# Mutations in a minibinder against a bacterial DUF86 domain-containing protein

Target, a bacterial DUF86 domain-containing protein: MTERKKLTLAQKIQQLQGFTKALLDLQKKVHQKQFLSDEILRRGIERYLQLSLEAVLDISNTIINEESLEKPNEYKDAILILGQAGILPKKFAEKFAPAAGFRNILVHDYVQLDVKKVFAHFKQDAKDIEIFLKHILKYLKQQ

Starting binder: MRKLYARILRRIAAGRSPAVLEALAADGDDDDDVSHPDLVKAFGALTPEEQDEAFARLIRELNQ

Co-folded model of the target and the binder:
Amino acid sequence: MTERKKLTLAQKIQQLQGFTKALLDLQKKVHQKQFLSDEILRRGIERYLQLSLEAVLDISNTIINEESLEKPNEYKDAILILGQAGILPKKFAEKFAPAAGFRNILVHDYVQLDVKKVFAHFKQDAKDIEIFLKHILKYLKQQ
Amino acid sequence: MRKLYARILRRIAAGRSPAVLEALAADGDDDDDVSHPDLVKAFGALTPEEQDEAFARLIRELNQ
Repeated sequence: MTERKKLTLAQKIQQLQGFTKALLDLQKKVHQKQFLSDEILRRGIERYLQLSLEAVLDISNTIINEESLEKPNEYKDAILILGQAGILPKKFAEKFAPAAGFRNILVHDYVQLDVKKVFAHFKQDAKDIEIFLKHILKYLKQQ
Repeated sequence: MRKLYARILRRIAAGRSPAVLEALAADGDDDDDVSHPDLVKAFGALTPEEQDEAFARLIRELNQ
């Protein structure tokens, strides 16, 4: 991996760490009733989730390219590919892969999405991103 | 929350976004009097970059 590519990846990881910490800290203060009733707060949380999941996919695709792994397609996403390569634990990758689908929902204007389901993603995805980061950092130390 | 939102919106709009200031002006100068619908309207008048700045400020305030 070139020095420029290492620097770019480190910057994306640092950005994701910041988003993840902010979301995890917010979970302690934002309860379901407030989330359901305050669309300004909800929009902010949705935006940070979107940016976080985009960073997850960007990091994953960078590693896939550097390791010359199978390219993602409609049948196998980047997170599952990292699981098959042993960079993520396989069972964790299977659990976390649906987050890529949720990112698509946030981007493609699925305004019909149940806000209770968005709240569930807020509670779960930040925790899973933290686990993702742990394994990515371990992988990078071994490089 | 309404008082916090109004302060954030005024700070972001200062000298940059007349539409936001117009939406807030309907309720006068008192941040406690700005209604939630007017805050939603003012927020919607921000550019995407201004919205991201507003979210960053909101999240910092909530997490301090």

All structures and effects on binding described here are computed predictions, presumably reasonable guesses, and none was measured.

## Ile59→Thr

Following Ile59→Thr, the complex was predicted to be less stable than with the starting design. Ile59, in binder helix 4, had rested against target Leu26 and Tyr48, whereas threonine touched target Ala22 instead. Binder Leu58 and Leu62 also lost their respective contacts with target Leu41 and Leu26, and binder Asn63 lost its hydrogen bond to the Ala22 backbone. The smaller, more polar side chain probably seated the helix poorly on this hydrophobic patch. Ile59 was kept.

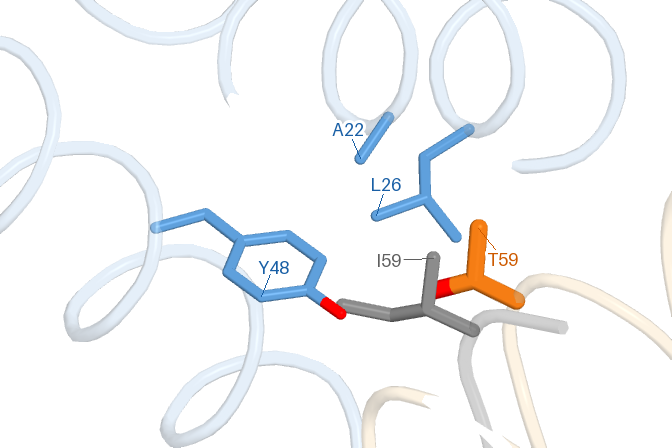
Ile59→Thr, with the old side chain in gray, the new one in orange, and target Ala22, Leu26 and Tyr48 in blue. Only one of the repeated predictions is pictured each time, with dashes for its possible hydrogen bonds; the text goes by what most predictions agree on, which may be fewer bonds.

## Tyr5→Ile/His36→Asp/Asn63→Asp

Tyr5→Ile/His36→Asp/Asn63→Asp greatly destabilized the modelled complex and was discarded. Binder Tyr5 had hydrogen-bonded to target Asp38, which binder His36 also touched, and binder Asn63 had lain against target Asp25 and Leu26. The variant could not be placed reliably on the target. Removing the tyrosine hydroxyl and bringing negative charges near the target's aspartates were both plausible causes.

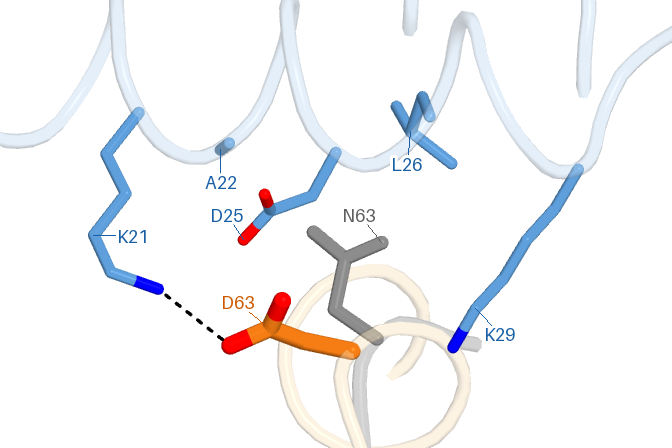
Asn63→Asp beside target Ala22, Asp25, Leu26 and Lys29.

## Phe55→Lys

The verdict on Phe55→Lys was sharply reduced predicted binding, so Phe55 stayed. Its ring, in binder helix 4, had covered target Arg43, Gly44 and Arg47; with lysine, no dependable binding arrangement emerged. A flat ring probably suited the space over the glycine, while lysine gave up that surface and would have put a positive charge between the arginines.

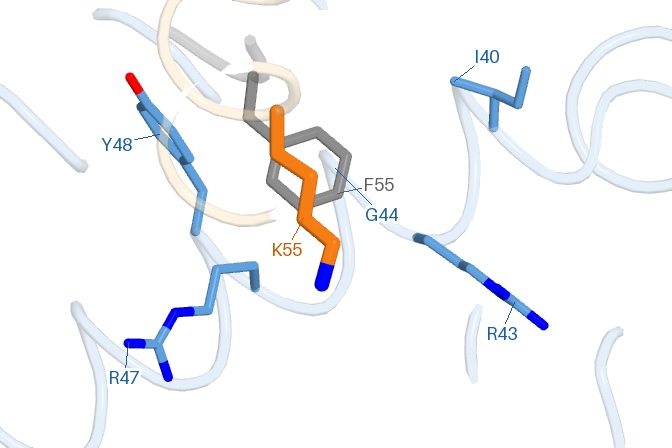
Phe55→Lys with target Arg43, Gly44 and Arg47.

## Leu39→Ile

After Leu39→Ile, the predicted interaction was essentially undisturbed. Leu39, in binder helix 3, had only grazed target Ile40. Isoleucine made no lasting contact, and binder Val40 also lost touch with Ile40, suggesting that these particular contacts counted for little. The starting design remained the best design so far.

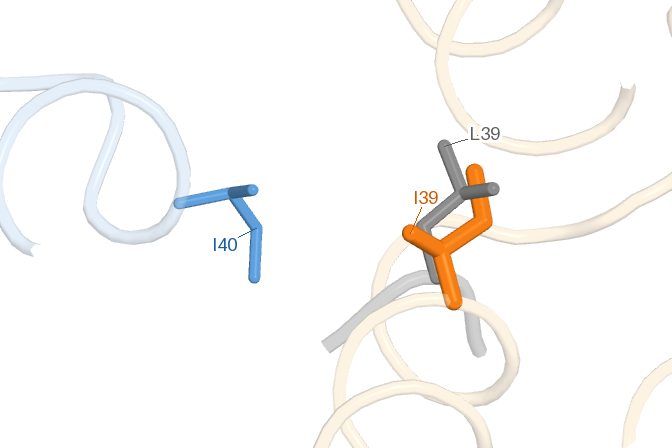
Leu39→Ile near target Ile40.

## Asp52→Glu/Leu58→Trp/Asn63→Tyr

Following Asp52→Glu/Leu58→Trp/Asn63→Tyr, predicted binding was greatly reduced, and the variant was dropped. In binder helix 4, Asp52 had formed a salt bridge with target Arg47, Leu58 had touched target Leu41, and Asn63 had hydrogen-bonded to the target backbone at Ala22 and Leu26. Every replacement was larger, so crowding may have been responsible, but the variant's position was too uncertain to show it.

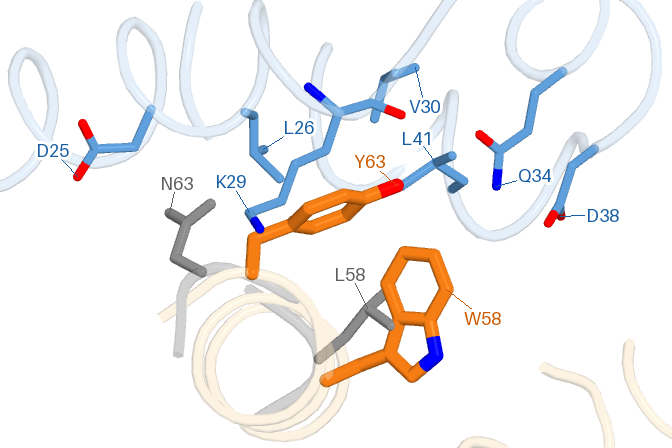
Asn63→Tyr and Leu58→Trp laid onto the earlier design's pose, with target Asp25, Leu26, Lys29 and Leu41.

## Leu39→Tyr/Val40→Gln/Phe43→Leu

With Leu39→Tyr/Val40→Gln/Phe43→Leu, the binder was expected to grip the target far worse, and the variant was set aside. These helix 3 positions had gathered around target Ile40, with binder Val40 also touching target Glu39. No trustworthy complex was obtained. Changing size and polarity together may have spoiled the nonpolar cover over Ile40, though no single mutation could be blamed.

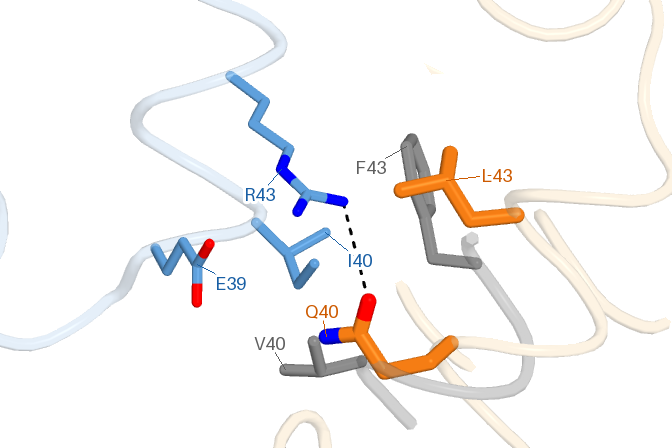
Val40→Gln and Phe43→Leu with target Glu39, Ile40 and Arg43.

## Tyr5→Arg/Val40→Ala/Leu62→Gln

Following Tyr5→Arg/Val40→Ala/Leu62→Gln, the computed complex was much less stable, and the mutations were not kept. Tyr5, in binder helix 1, had contacted target Asp38 and Ile40, binder Val40 had met target Glu39 and Ile40, and binder Leu62 had leaned on target Leu26. The new contacts could not be established. Arginine can pair with aspartate, but any such gain was presumably outweighed by lost hydrophobic surface.

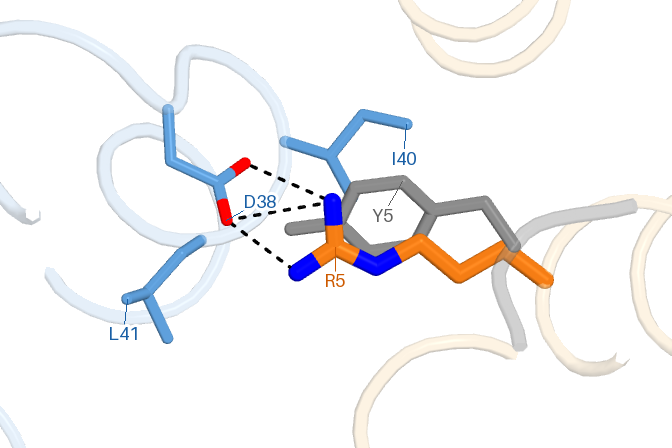
Tyr5→Arg beside target Asp38, Ile40 and Leu41.

## His36→Arg/Leu39→Trp/Gln51→Glu

His36→Arg/Leu39→Trp/Gln51→Glu strongly destabilized the predicted complex and was rejected. On the binder, His36 had lain against target Asp38, Leu39 had brushed target Ile40, and Gln51 had lacked a regular partner. The variant had no well-defined placement. A long arginine or bulky tryptophan may have fitted poorly beside Asp38 and Ile40, but their effects could not be separated.

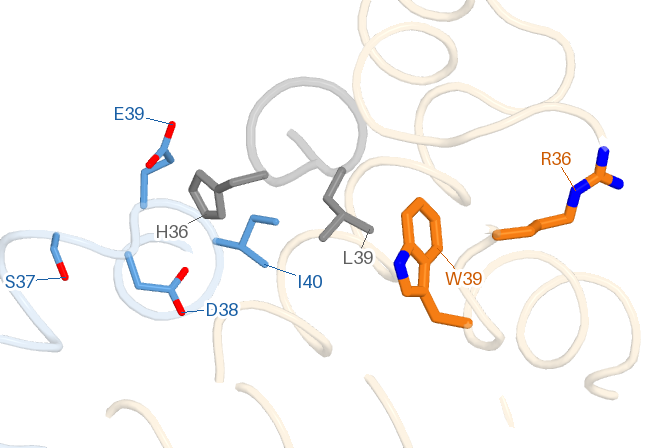
His36→Arg and Leu39→Trp laid onto the earlier design's pose, with target Ser37, Asp38, Glu39 and Ile40.

## His36→Tyr

The verdict on His36→Tyr was improved predicted binding. Histidine, in binder helix 3, had simply rested against Asp38 in a target loop. Tyrosine kept that contact, reached target Ile40, and hydrogen-bonded to Asp38 and to the target backbone at Glu39 and Ile40. Its hydroxyl, able both to donate and to accept hydrogen bonds, probably suited the exposed backbone where the loop entered a helix. Although binder Val40 lost contact with target Glu39, this variant became the best design so far.

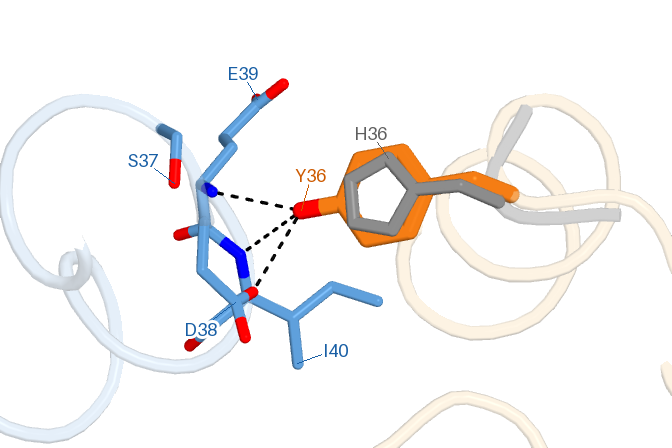
His36→Tyr with target Ser37, Asp38, Glu39 and Ile40.

## Leu39→Met/Phe43→Val/Leu62→Asp

Due to Leu39→Met/Phe43→Val/Leu62→Asp, the modelled interaction was severely undermined, and the variant was discarded. Binder Phe43 and, marginally, Leu39 had touched target Ile40. Binder Leu62 had met target Leu26 and hydrogen-bonded through its own backbone to target Lys29. Where the variant would sit was unclear. Valine may have been too short to cover Ile40, and a charged aspartate was probably a poor neighbour for Leu26.

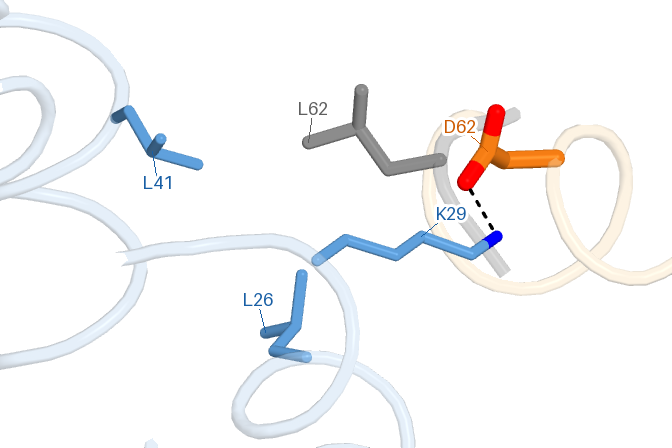
Leu62→Asp near target Leu26, Lys29 and Leu41.

## Asn63→Leu

Following Asn63→Leu, predicted binding was about the same. At the end of binder helix 4, leucine gave up the hydrogen bonds to the target backbone at Ala22 and Leu26, but stayed against target Asp25 and Leu26 and reached Lys29. Either those bonds contributed little or the added contact made up for them. Asn63 was retained.

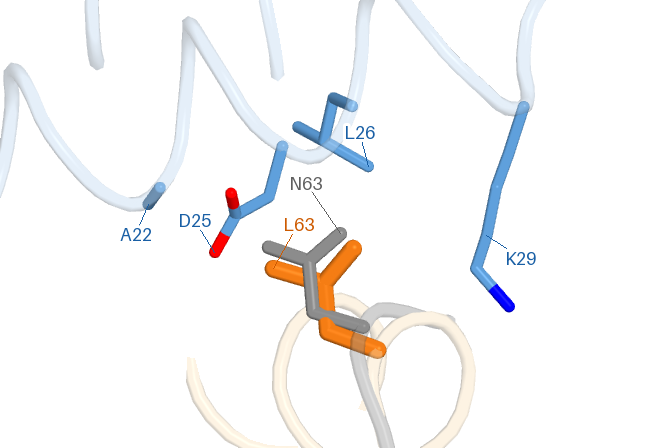
Asn63→Leu with target Ala22, Asp25, Leu26 and Lys29.

## Lys3→Arg/Phe43→Leu/Arg57→Leu

With Lys3→Arg/Phe43→Leu/Arg57→Leu, the binder was predicted to grip the target better, and all three mutations were carried forward. Binder Leu43 kept the phenylalanine's contact with target Ile40 and also met target Arg43. Binder positions 3 and 57, in helices 1 and 4, had no consistent target partner before or after. A better fit of leucine was a plausible explanation, though effects within the binder could not be excluded. The result also suggested that Phe43→Leu alone had not caused the earlier loss with Leu39→Tyr/Val40→Gln.

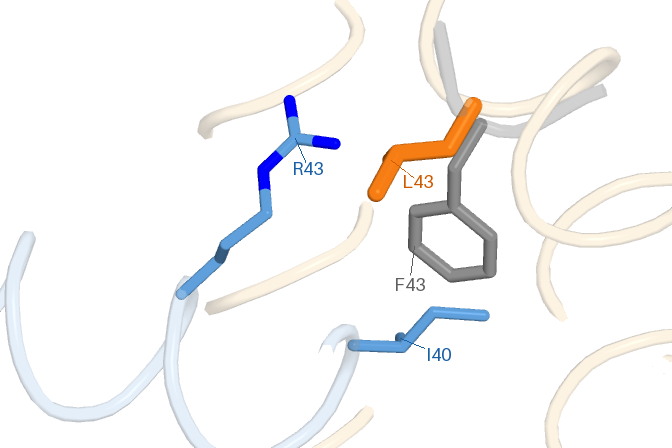
Phe43→Leu beside target Ile40 and Arg43.

## Leu21→Glu/Gly44→Asn/Glu50→Phe

Following Leu21→Glu/Gly44→Asn/Glu50→Phe, the modelled complex was more stable, making this the best design so far. Gly44, in binder helix 3, had not engaged the target, whereas asparagine hydrogen-bonded to target Arg43. An amide oxygen is a good acceptor for arginine, so this bond may have supplied the gain. Binder positions 21 and 50, in helices 2 and 4, made no persistent target contact in either form but could have helped indirectly.

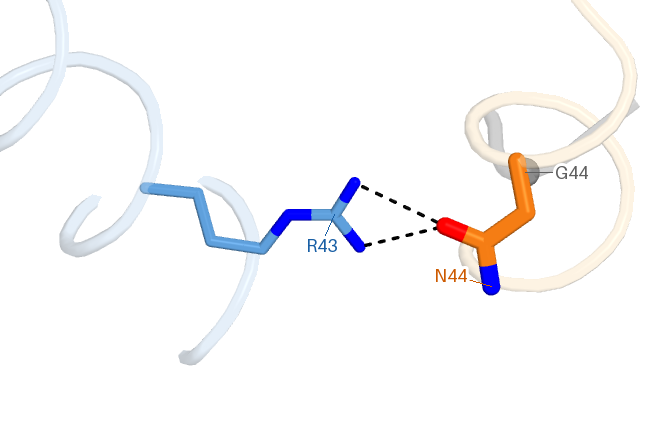
Gly44→Asn with target Arg43.

## Gln51→Arg

Gln51→Arg left the predicted stability of the complex roughly unchanged and was not adopted. Gln51, in binder helix 4, had only skimmed target Arg43, and arginine brought a like charge close to it. Flexible side chains at the edge of the interface may have been able to tolerate the repulsion.

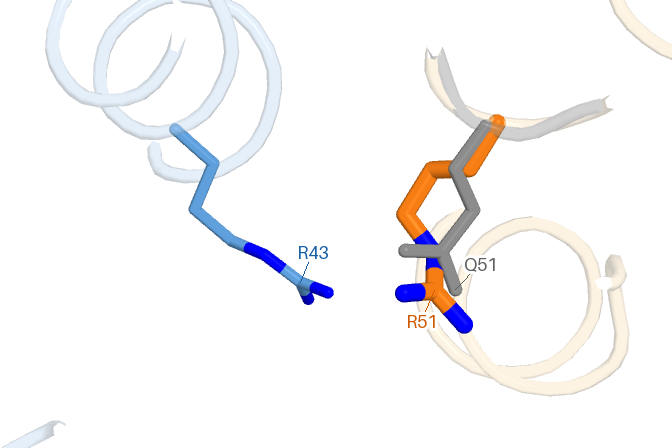
Gln51→Arg near target Arg43.

## Tyr36→Arg/Leu39→His/Phe55→Leu

The verdict on Tyr36→Arg/Leu39→His/Phe55→Leu was much weaker predicted binding, and the variant was dropped. Binder Arg36 lost the tyrosine's hydrogen bonds to target Asp38, Glu39 and Ile40. Binder Leu55 still met target Arg43 and Gly44 but no longer Arg47. Meanwhile, binder His39 settled against target Ile40, and target Asp38 gained a contact with binder Val34 and hydrogen bonds to binder Ser35. These additions apparently could not replace what the aromatic residues had provided, although each mutation's share was unknown.

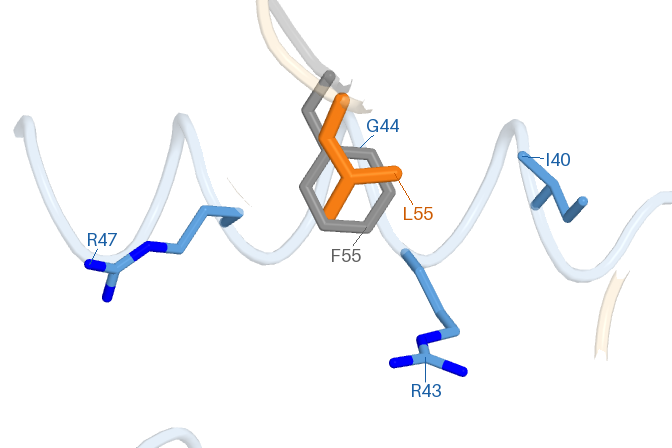
Phe55→Leu with target Ile40, Arg43, Gly44 and Arg47.

## Met1→Leu/Val20→Ala/Ala25→Ser

After Met1→Leu/Val20→Ala/Ala25→Ser, the computed interaction was largely undisturbed. The binder's first residue made only glancing contact with target Gln34 and Asp38, whether methionine or leucine. Positions 20 and 25, in binder helix 2, stayed out of the interface, consistent with the lack of effect. The mutations were not carried forward.

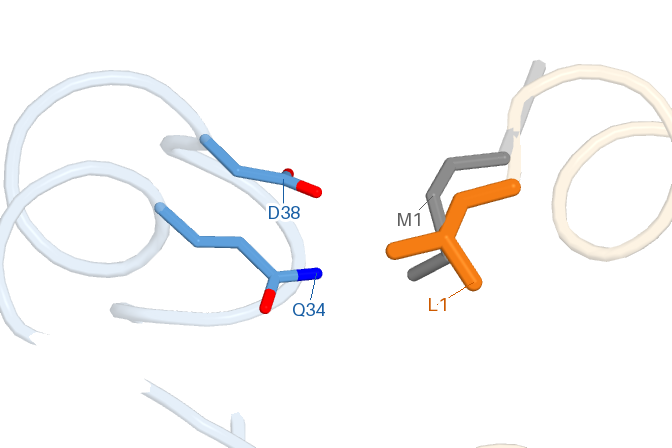
Met1→Leu near target Gln34 and Asp38.

## Val40→Arg

Following Val40→Arg, predicted binding was reduced, so Val40 stayed. In the best design so far, this helix 3 valine lay against target Glu39 and Ile40. Arginine formed a salt bridge with Glu39, but binder Tyr36 lost its hydrogen bonds to the target backbone, and binder Leu43 came away from target Ile40. The long side chain probably displaced neighbouring contacts worth more than the new charge pair.

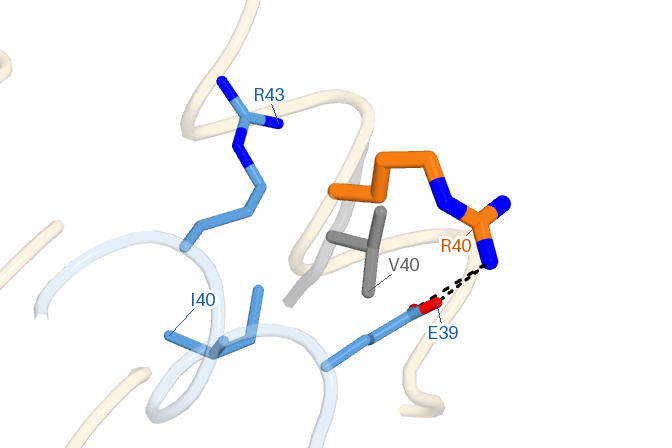
Val40→Arg with target Glu39, Ile40 and Arg43.

## Final design: Lys3→Arg/Leu21→Glu/His36→Tyr/Phe43→Leu/Gly44→Asn/Glu50→Phe/Arg57→Leu

The best design overall was predicted to bind far better than the starting binder, and its interface was modelled with confidence.

Final sequence: MRRLYARILRRIAAGRSPAVEEALAADGDDDDDVSYPDLVKALNALTPEFQDEAFALLIRELNQ

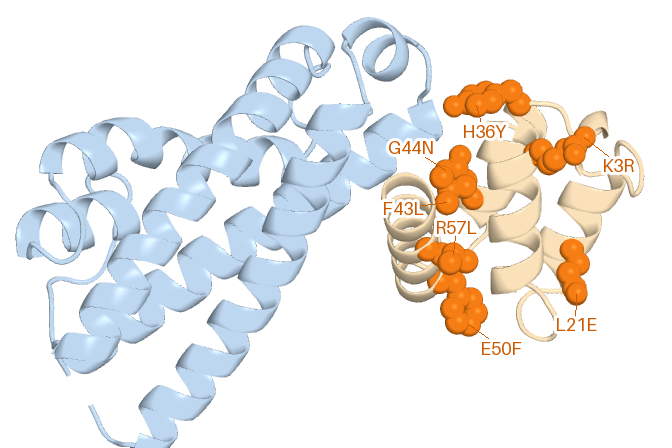
The whole final complex, with the target in pale blue, the binder in pale orange and side chains that differ from the start as orange spheres.

## What this target wants from a binder

Around target Asp38, Glu39 and Ile40, the predictions favored hydrogen-bonding aromatics beside compact nonpolar residues. Binder Tyr36, which reached the target backbone, was the only gain traced to a single mutation. Binder Tyr5 also bonded to Asp38, while binder Val40 and Leu43 covered Ile40.

At target Arg43, Gly44 and Arg47, they favored the ring of binder Phe55, flanked by oxygen-bearing partners for the arginines: binder Asn44 and Asp52, neither tested alone. At target Leu26 and Tyr48, they favored hydrophobic residues, most clearly binder Ile59 and probably Leu62. Nearby binder position 63 accepted asparagine or leucine.

The predictions argued against lysine at binder position 55, threonine at 59 and arginine at 40, even though the last formed a salt bridge. Charged residues at binder position 36 and polar ones at 62 also looked best avoided, though these appeared only alongside other mutations.